The starting design was a nanobody modelled against a bacterial DUF4242 domain-containing protein. It lay across a target helix and the neighbouring strands, using all three CDRs and a little framework.

Target sequence: MPRVVFTHAVLDPALWASKHSERVTAFASWGTNVVDYLSADGGDTVAVSVDVHDLAAMQAALGSPEIAAAKQAHGVVEPITMLVEQG

Starting nanobody: DVQLVESGGGSVQAGGSLRLSCAASGKIRRILVMGWFRQAPGKEREGVAAGFTASPSTYYADSVKGRFTVSLDNAENTVYLQMNSLKPEDTALYYCAALATTVDSPYVGSFDLYWGQGTQVTVSS

This is the structural model for those sequences.
């Protein structure tokens, strides 16, 4: 079960952090153990890590309009970097 | 611009084996994930197996673990599905999917989901 990290800027780190439960719900069909990360210096860079138990479902979700809407609502600023756990 | 072509489907008796392949071609800069989905009549499409191109990590649906093996050939932009110990309930239309980008960008937002046309697998008892 690979762990994946998405890292990106946000418009408002406190707003983004407040949306943790929405990210858990949004990832639920393909991921568990959702963990949020904030910049140590209080800056606008954040990350979220998730254990991927259904890579095929993640693959389908990343191309979906539902994920695009969630990024907008959470104040996500492009670009987004995806990192995958080294096996 | 991106074409996915599946092959290897067919009819087989229960307990038999088939090997599916899917080659992605066209204007491809990067592929993040390649995988297989299936849809049986009257059922929702489900993920079967998938792999990252940059990591040895793979995924299998519980119903196929230990019987199916997914593998990727990154040099040929090709994903395979070795299907062993086939059961009648594996009968479905099998689709290849790729999360890929046609532009020179490593960022998630540049990737789109591409689908093949599907290849039929029929397992008779």
């Amino acid at each position: 079960m690979p762990r994946v990290v998405f890292t990106h800027a946000v418009l408002d780190p406190a707003l983004w952090a407040s949306k943790h439960s929405e990210r858990v719900t949004a990832f639920a069909s393909w991921g568990t153990n959702v963990v949020d990360y904030l910049s140590a210096d209080g800056g606008d860079t954040v990350a979220v890590s998730v254990d991927v138990h259904d890579l095929a479902a993640m693959q389908a979700a990343l191309g979906s309009p539902e994920i695009a809407a969630a990024k907008q609502a959470h104040g996500v600023v492009e670009p987004i970097t995806m990192l995958v756990e080294q096996g | 611009d991106v074409q996915l072509v599946e092959s290897g489907g067919g009819s087989v008796q229960a307990g038999g084996s088939l090997r599916l392949s899917c080659a992605a071609s066209g204007k491809i800069r990067r592929i993040l994930v390649m995988g297989w989905f299936r849809q049986a009549p009257g059922k929702e499409r489900e993920g079967v197996a998938a792999g990252f191109t940059a990591s040895p990590s793979t995924y299998y649906a519980d119903s196929v673990k230990g019987r199916f093996t997914v593998s990727l050939d990154n040099a040929e932009n090709t994903v395979y599905l070795q299907m062993n110990s086939l059961k009648p309930e594996d009968t479905a239309l099998y689709y290849c999917a790729a999360l890929a980008t046609t532009v020179d960008s490593p960022y998630v937002g540049s990737f789109d989901l591409y689908w093949g046309q599907g290849t039929q697998v029929t397992v008779s008892s």

Numbering is sequential along each chain, not an antibody scheme. The binder's Val33, Ala50, Phe52 and Tyr59 surrounded target Leu55, while its CDR3 reached from target Gln59 across to Ile80. All structures and outcomes here are model predictions, and none comes from an experiment. Each mutant was made from, and compared with, the best design so far, the incumbent.

The first mutant was V33I in CDR1, where the valine packed against target Leu55 and Gln59 and made a backbone hydrogen bond to the latter. It was far inferior by the score. Isoleucine kept only Leu55, and binder Ala50 lost target Ala56, suggesting that the extra carbon did not fit these surroundings.

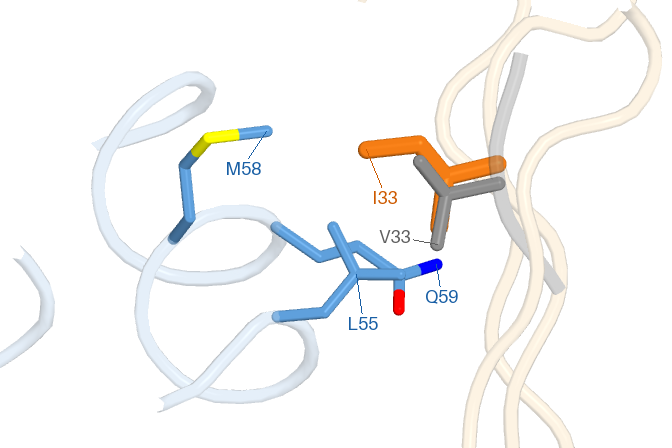
V33I beside target Leu55, Met58 and Gln59, with the old side chain gray, the new one orange and target residues blue. Each close-up shows one of several predicted models, with close polar atoms joined by dashes; a bond that most other predictions lack is treated as absent in the text.

Y59L replaced a CDR2 tyrosine that covered target His53 through Ala56 and hydrogen-bonded to Asp54. The score put it far below the incumbent, and no reliable pose emerged. Leucine lacks both the broad ring and the hydroxyl, and either loss could have mattered.

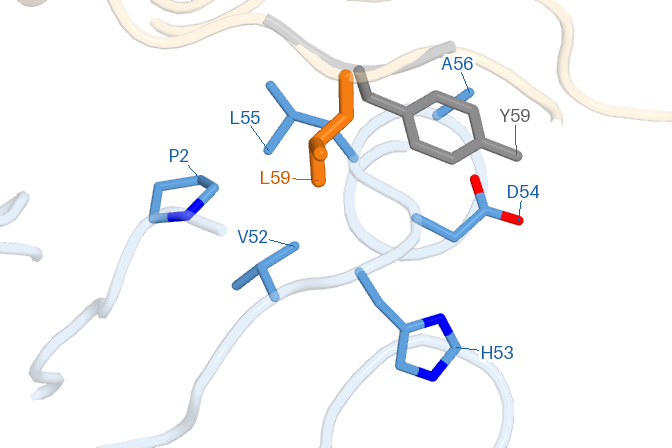
Y59L with target residues including His53, Asp54, Leu55 and Ala56.

F52Y added a hydroxyl to the CDR2 ring resting on target Pro2, Leu55, Met58, Met82 and Val84. This mutant was greatly inferior, and its placement was uncertain. That greasy patch probably offered the hydroxyl neither room nor a partner.

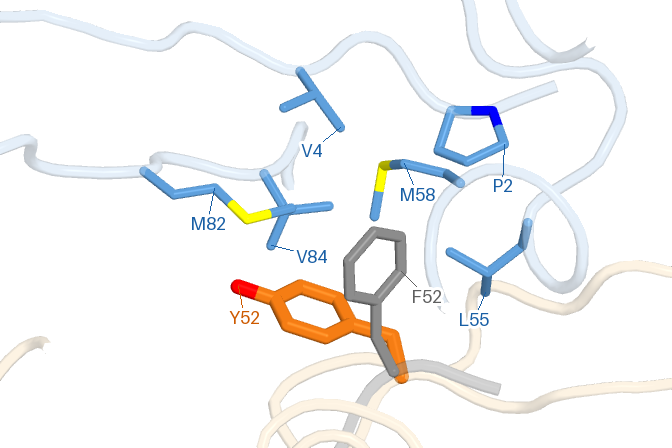
F52Y laid onto the earlier pose, near target Leu55, Met58, Met82 and Val84.

P56G changed a CDR2 proline with no consistent target contact. The result was far inferior by the score, without a dependable pose. Contacts do not explain this, though proline may have held the loop in shape where glycine let it flex.

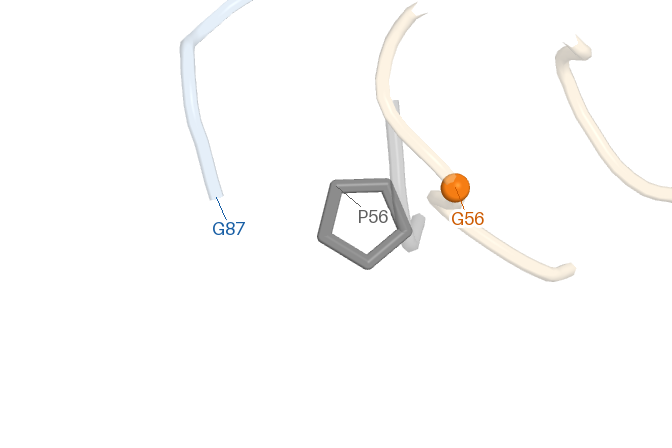
P56G laid onto the earlier pose, with target Gly87.

In CDR3, L99S removed a leucine that packed against target Leu62. It proved superior by the score and became the incumbent. Serine only grazed target Gln59, but binder Phe37 gained target Ala60, and binder Tyr107 and Ser110 reached target Glu78, the serine by a hydrogen bond. Binder Phe52 gave up target Met58 and Met82, and binder Val108 lost target Phe6. Removing bulk apparently let the interface settle differently.

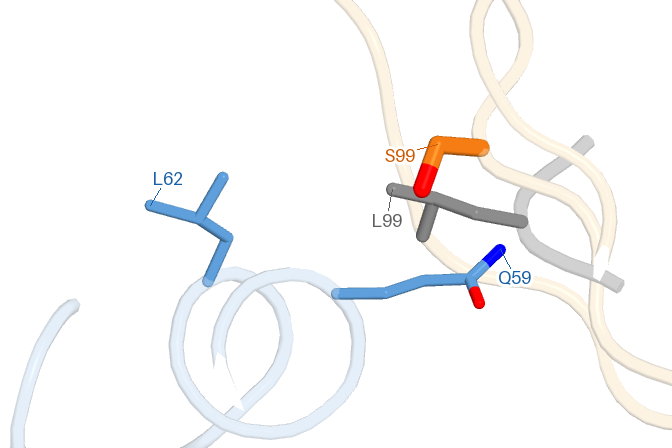
L99S with target Gln59 and Leu62.

F52S took away the ring, which now lay on target Pro2, Val4, Leu55 and Val84. By the score, it was inferior by a wide margin. Serine scarcely reached target Leu55, the pose shifted, and binder Val33 lost its hydrogen bond to target Gln59. The ring had probably helped fix the binder's position.

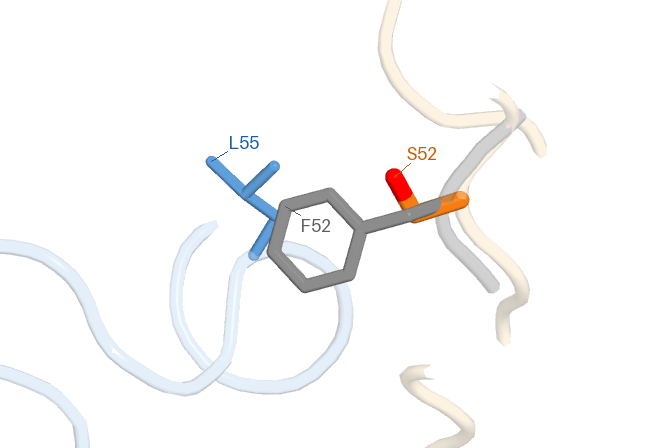
F52S near target Leu55, with the old binder laid onto the new pose.

S110R replaced the CDR3 serine hydrogen-bonded to target Glu78. The mutant came out far inferior. Arginine formed no salt bridge and merely brushed target Pro79, while binder Ala97 lost its backbone hydrogen bond to target Gln59. A short hydrogen-bond donor seemed to suit this spot better than a long, charged one.

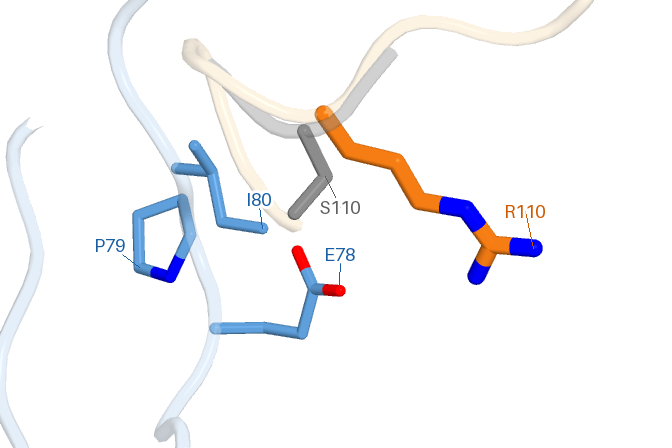
S110R with target Glu78, Pro79 and Ile80.

F52W enlarged the ring sitting on target Pro2, Val4, Leu55 and Val84. It too was much inferior by the score. Tryptophan traded Pro2 for Met58 and Met82, but binder Ala50, Phe111 and Leu113 lost target Ala56, Ile80 and Gly63, respectively. The bigger ring may have propped the rest of the interface apart.

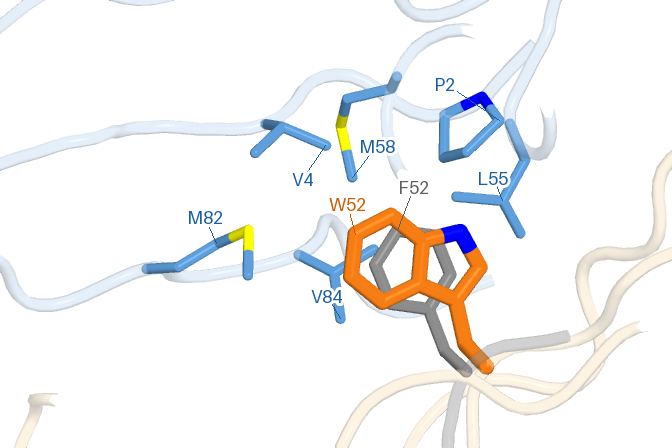
F52W with target residues including Val4, Leu55, Met82 and Val84.

V33I was then tried alongside L99S, with the valine still touching target Leu55 and Gln59. This time it was superior by the score, and it was kept. Isoleucine preserved both contacts and the backbone hydrogen bond, and added target Met82. Only position 99 differed from the earlier attempt, so the smaller serine plausibly made room for it.

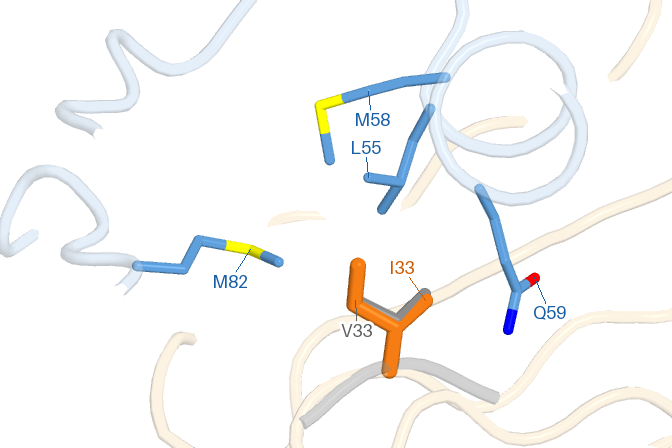
V33I with target Leu55, Met58, Gln59 and Met82.

D112S removed a CDR3 charge that had no steady partner on the target. The score was essentially unchanged, and the incumbent stayed. Serine found no partner either, consistent with a position outside the interface.

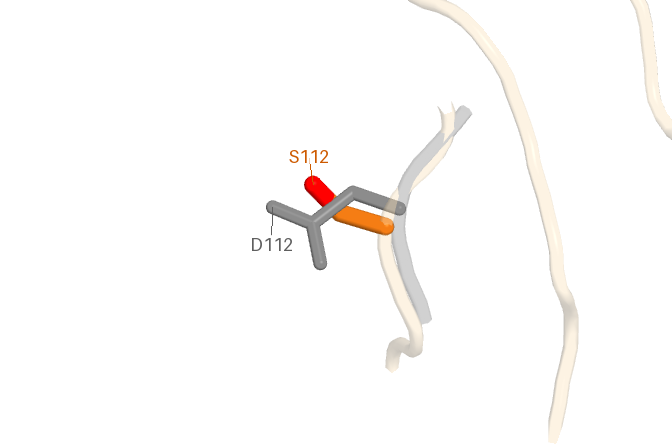
D112S, with no target residue close enough to draw.

Y107V shrank a CDR3 residue that leaned on target Glu78. Superior by the score, it joined the two retained substitutions. Valine touched both Glu78 and Pro79, so a compact side chain probably nestled against this target loop more easily.

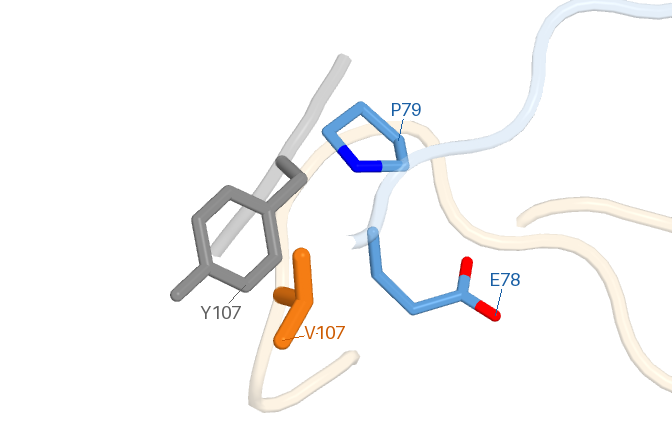
Y107V with target Glu78 and Pro79.

I33H put a polar ring in place of the isoleucine contacting target Leu55, Gln59 and Met82. It was far inferior and gave no trustworthy pose. Histidine was likely the wrong shape and polarity for this snug, mostly hydrophobic site.

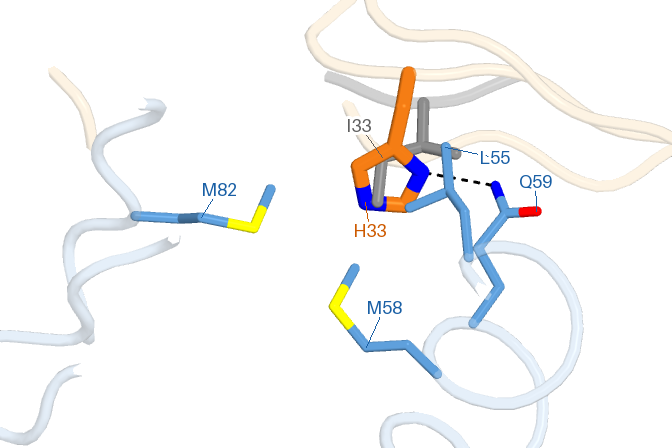
I33H with target Leu55, Met58, Gln59 and Met82.

F111Y altered a CDR3 phenylalanine that packed against target Leu62, Ile80 and Met82. The score marked it as greatly inferior. Tyrosine kept Leu62 and Met82 but lost Ile80, perhaps because the ring moved to accommodate a hydroxyl among nonpolar neighbours.

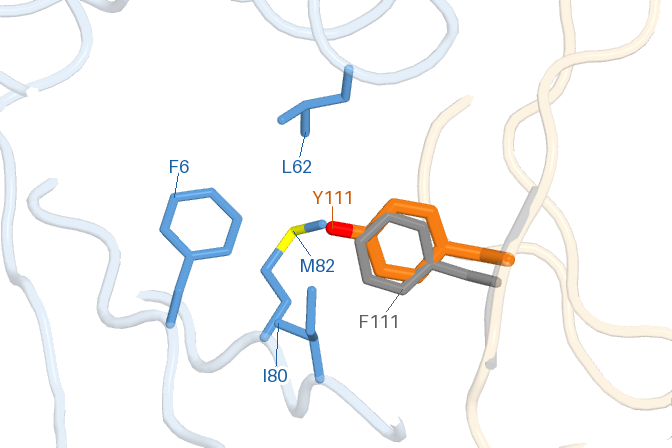
F111Y with target Phe6, Leu62, Ile80 and Met82.

G109S gave a side chain to a CDR3 glycine that lightly touched target Pro79 and Ile80. It was inferior by the score. Serine just grazed target Glu78, and although binder Ser110 gained backbone-involving hydrogen bonds with target Glu78 and Ile80, binder Val107 lost both its contacts. The loop seemed to have rearranged at a net cost.

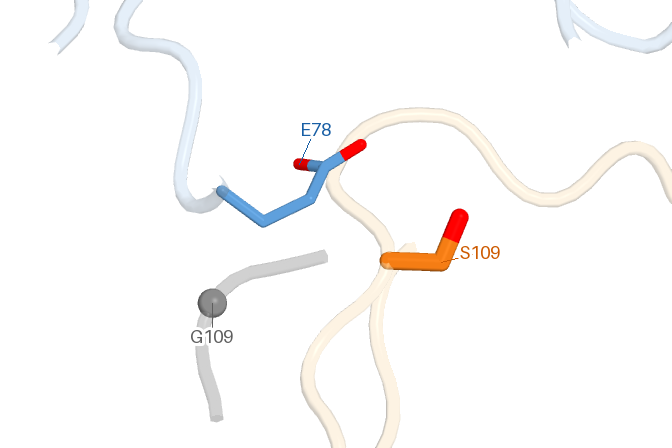
G109S near target Glu78, with the old binder laid onto the new pose.

L113Q replaced a CDR3 leucine lying along target Gln59, Ala60 and Gly63. This mutant ranked as inferior. Glutamine sat against Leu62 and Gly63 instead, and binder Ile33 and Ser99 both lost hydrogen bonds to target Gln59. Leucine may have been holding that polar network in place.

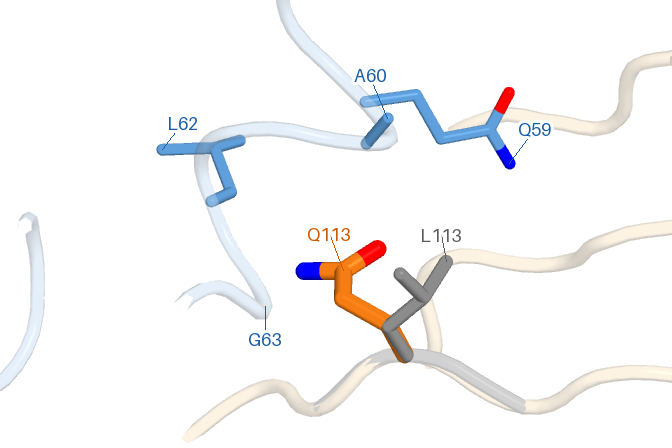
L113Q with target Gln59, Ala60, Leu62 and Gly63.

F52P swapped out the phenylalanine, by then contacting target Val4, Leu55 and Val84. The outcome was far inferior by the score. Proline missed Val4, and binder Ile33 lost target Leu55. It was probably too short to fill the patch, and may also have strained the backbone.

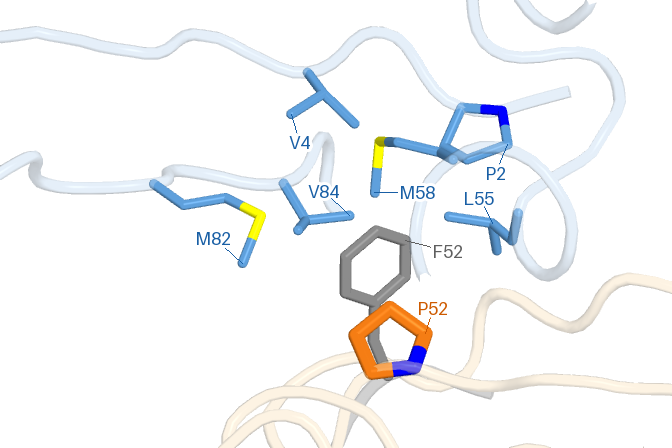
F52P with target residues including Val4, Leu55 and Val84.

G109V placed a branched side chain where glycine skimmed target Pro79 and Ile80. By the score it was inferior. As with serine, the new residue hardly met target Glu78, binder Ser110 gained hydrogen bonds, and binder Val107 lost its contacts. Similar effects from polar and nonpolar replacements suggested that the loop needed glycine's small size or backbone freedom.

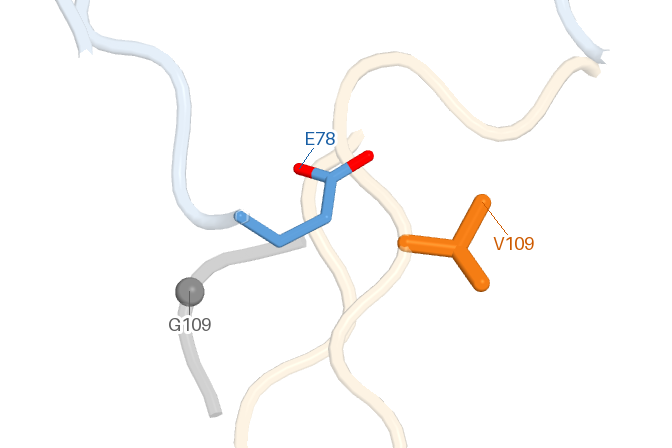
G109V near target Glu78, with the old binder laid onto the new pose.

A50I enlarged the CDR2 alanine facing target Leu55 and Ala56. The mutant was markedly inferior, falling far behind the incumbent. Isoleucine kept both contacts, but binder Ile33 lost its hydrogen bond to target Gln59, and binder Phe37 and Tyr59 lost target Ala60 and His53, respectively. The added bulk likely wedged the helix away.

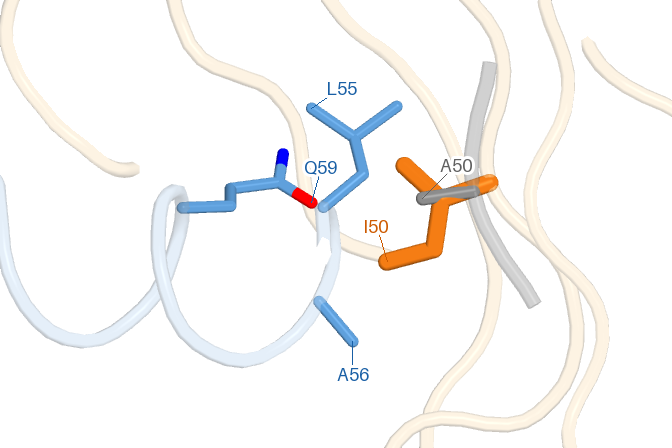
A50I with target Leu55, Ala56 and Gln59.

A50W put a still larger residue at that contact with target Leu55 and Ala56. It was far inferior by the score, and no convincing pose was found, again suggesting too little space.

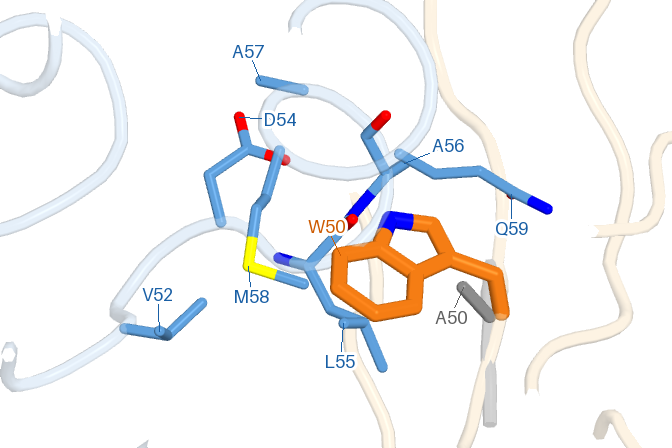
A50W laid onto the earlier pose, near target Asp54, Leu55, Ala56 and Gln59.

The best design overall carried V33I/L99S/Y107V. It was far superior to the start by the score, with a confidently predicted interface.

Final nanobody: DVQLVESGGGSVQAGGSLRLSCAASGKIRRILIMGWFRQAPGKEREGVAAGFTASPSTYYADSVKGRFTVSLDNAENTVYLQMNSLKPEDTALYYCAASATTVDSPVVGSFDLYWGQGTQVTVSS

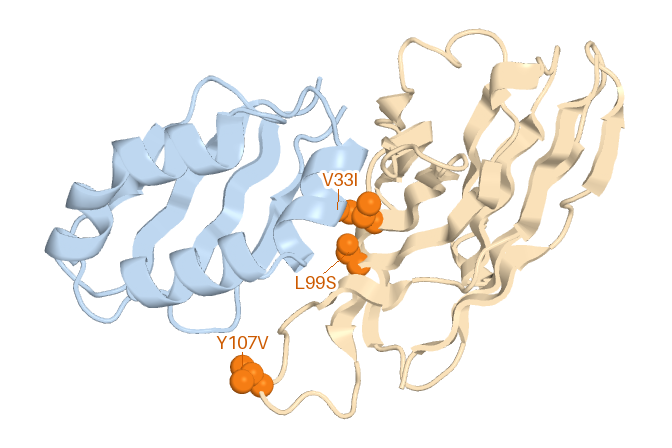
The final complex, with the target pale blue, the binder pale orange and the side chains that differ from the start as orange spheres.

For this target, the predictions favored closely fitted hydrophobic side chains: binder Phe52 on target Val4, Leu55 and Val84, binder Phe111 on target Leu62, Ile80 and Met82, and binder Ile33 between target Leu55 and Met82, the last only with Ser99 present. Along the helix, they favored a tiny Ala50, Tyr59 bonding to target Asp54, and Leu113 beside target Gln59, which took hydrogen bonds from binder Ile33, Ala97 and Ser99. At the target's Glu78 to Ile80 loop, they preferred the compact binder residues Val107, Gly109 and Ser110.

They disfavored hydroxyls on either of those phenylalanines, any tested replacement of Phe52, extra bulk at binder positions 50, 109 and 110, polar replacements at 33 and 113, and glycine in place of binder Pro56. An added contact or hydrogen bond was no gain in the models when it displaced the packing around it.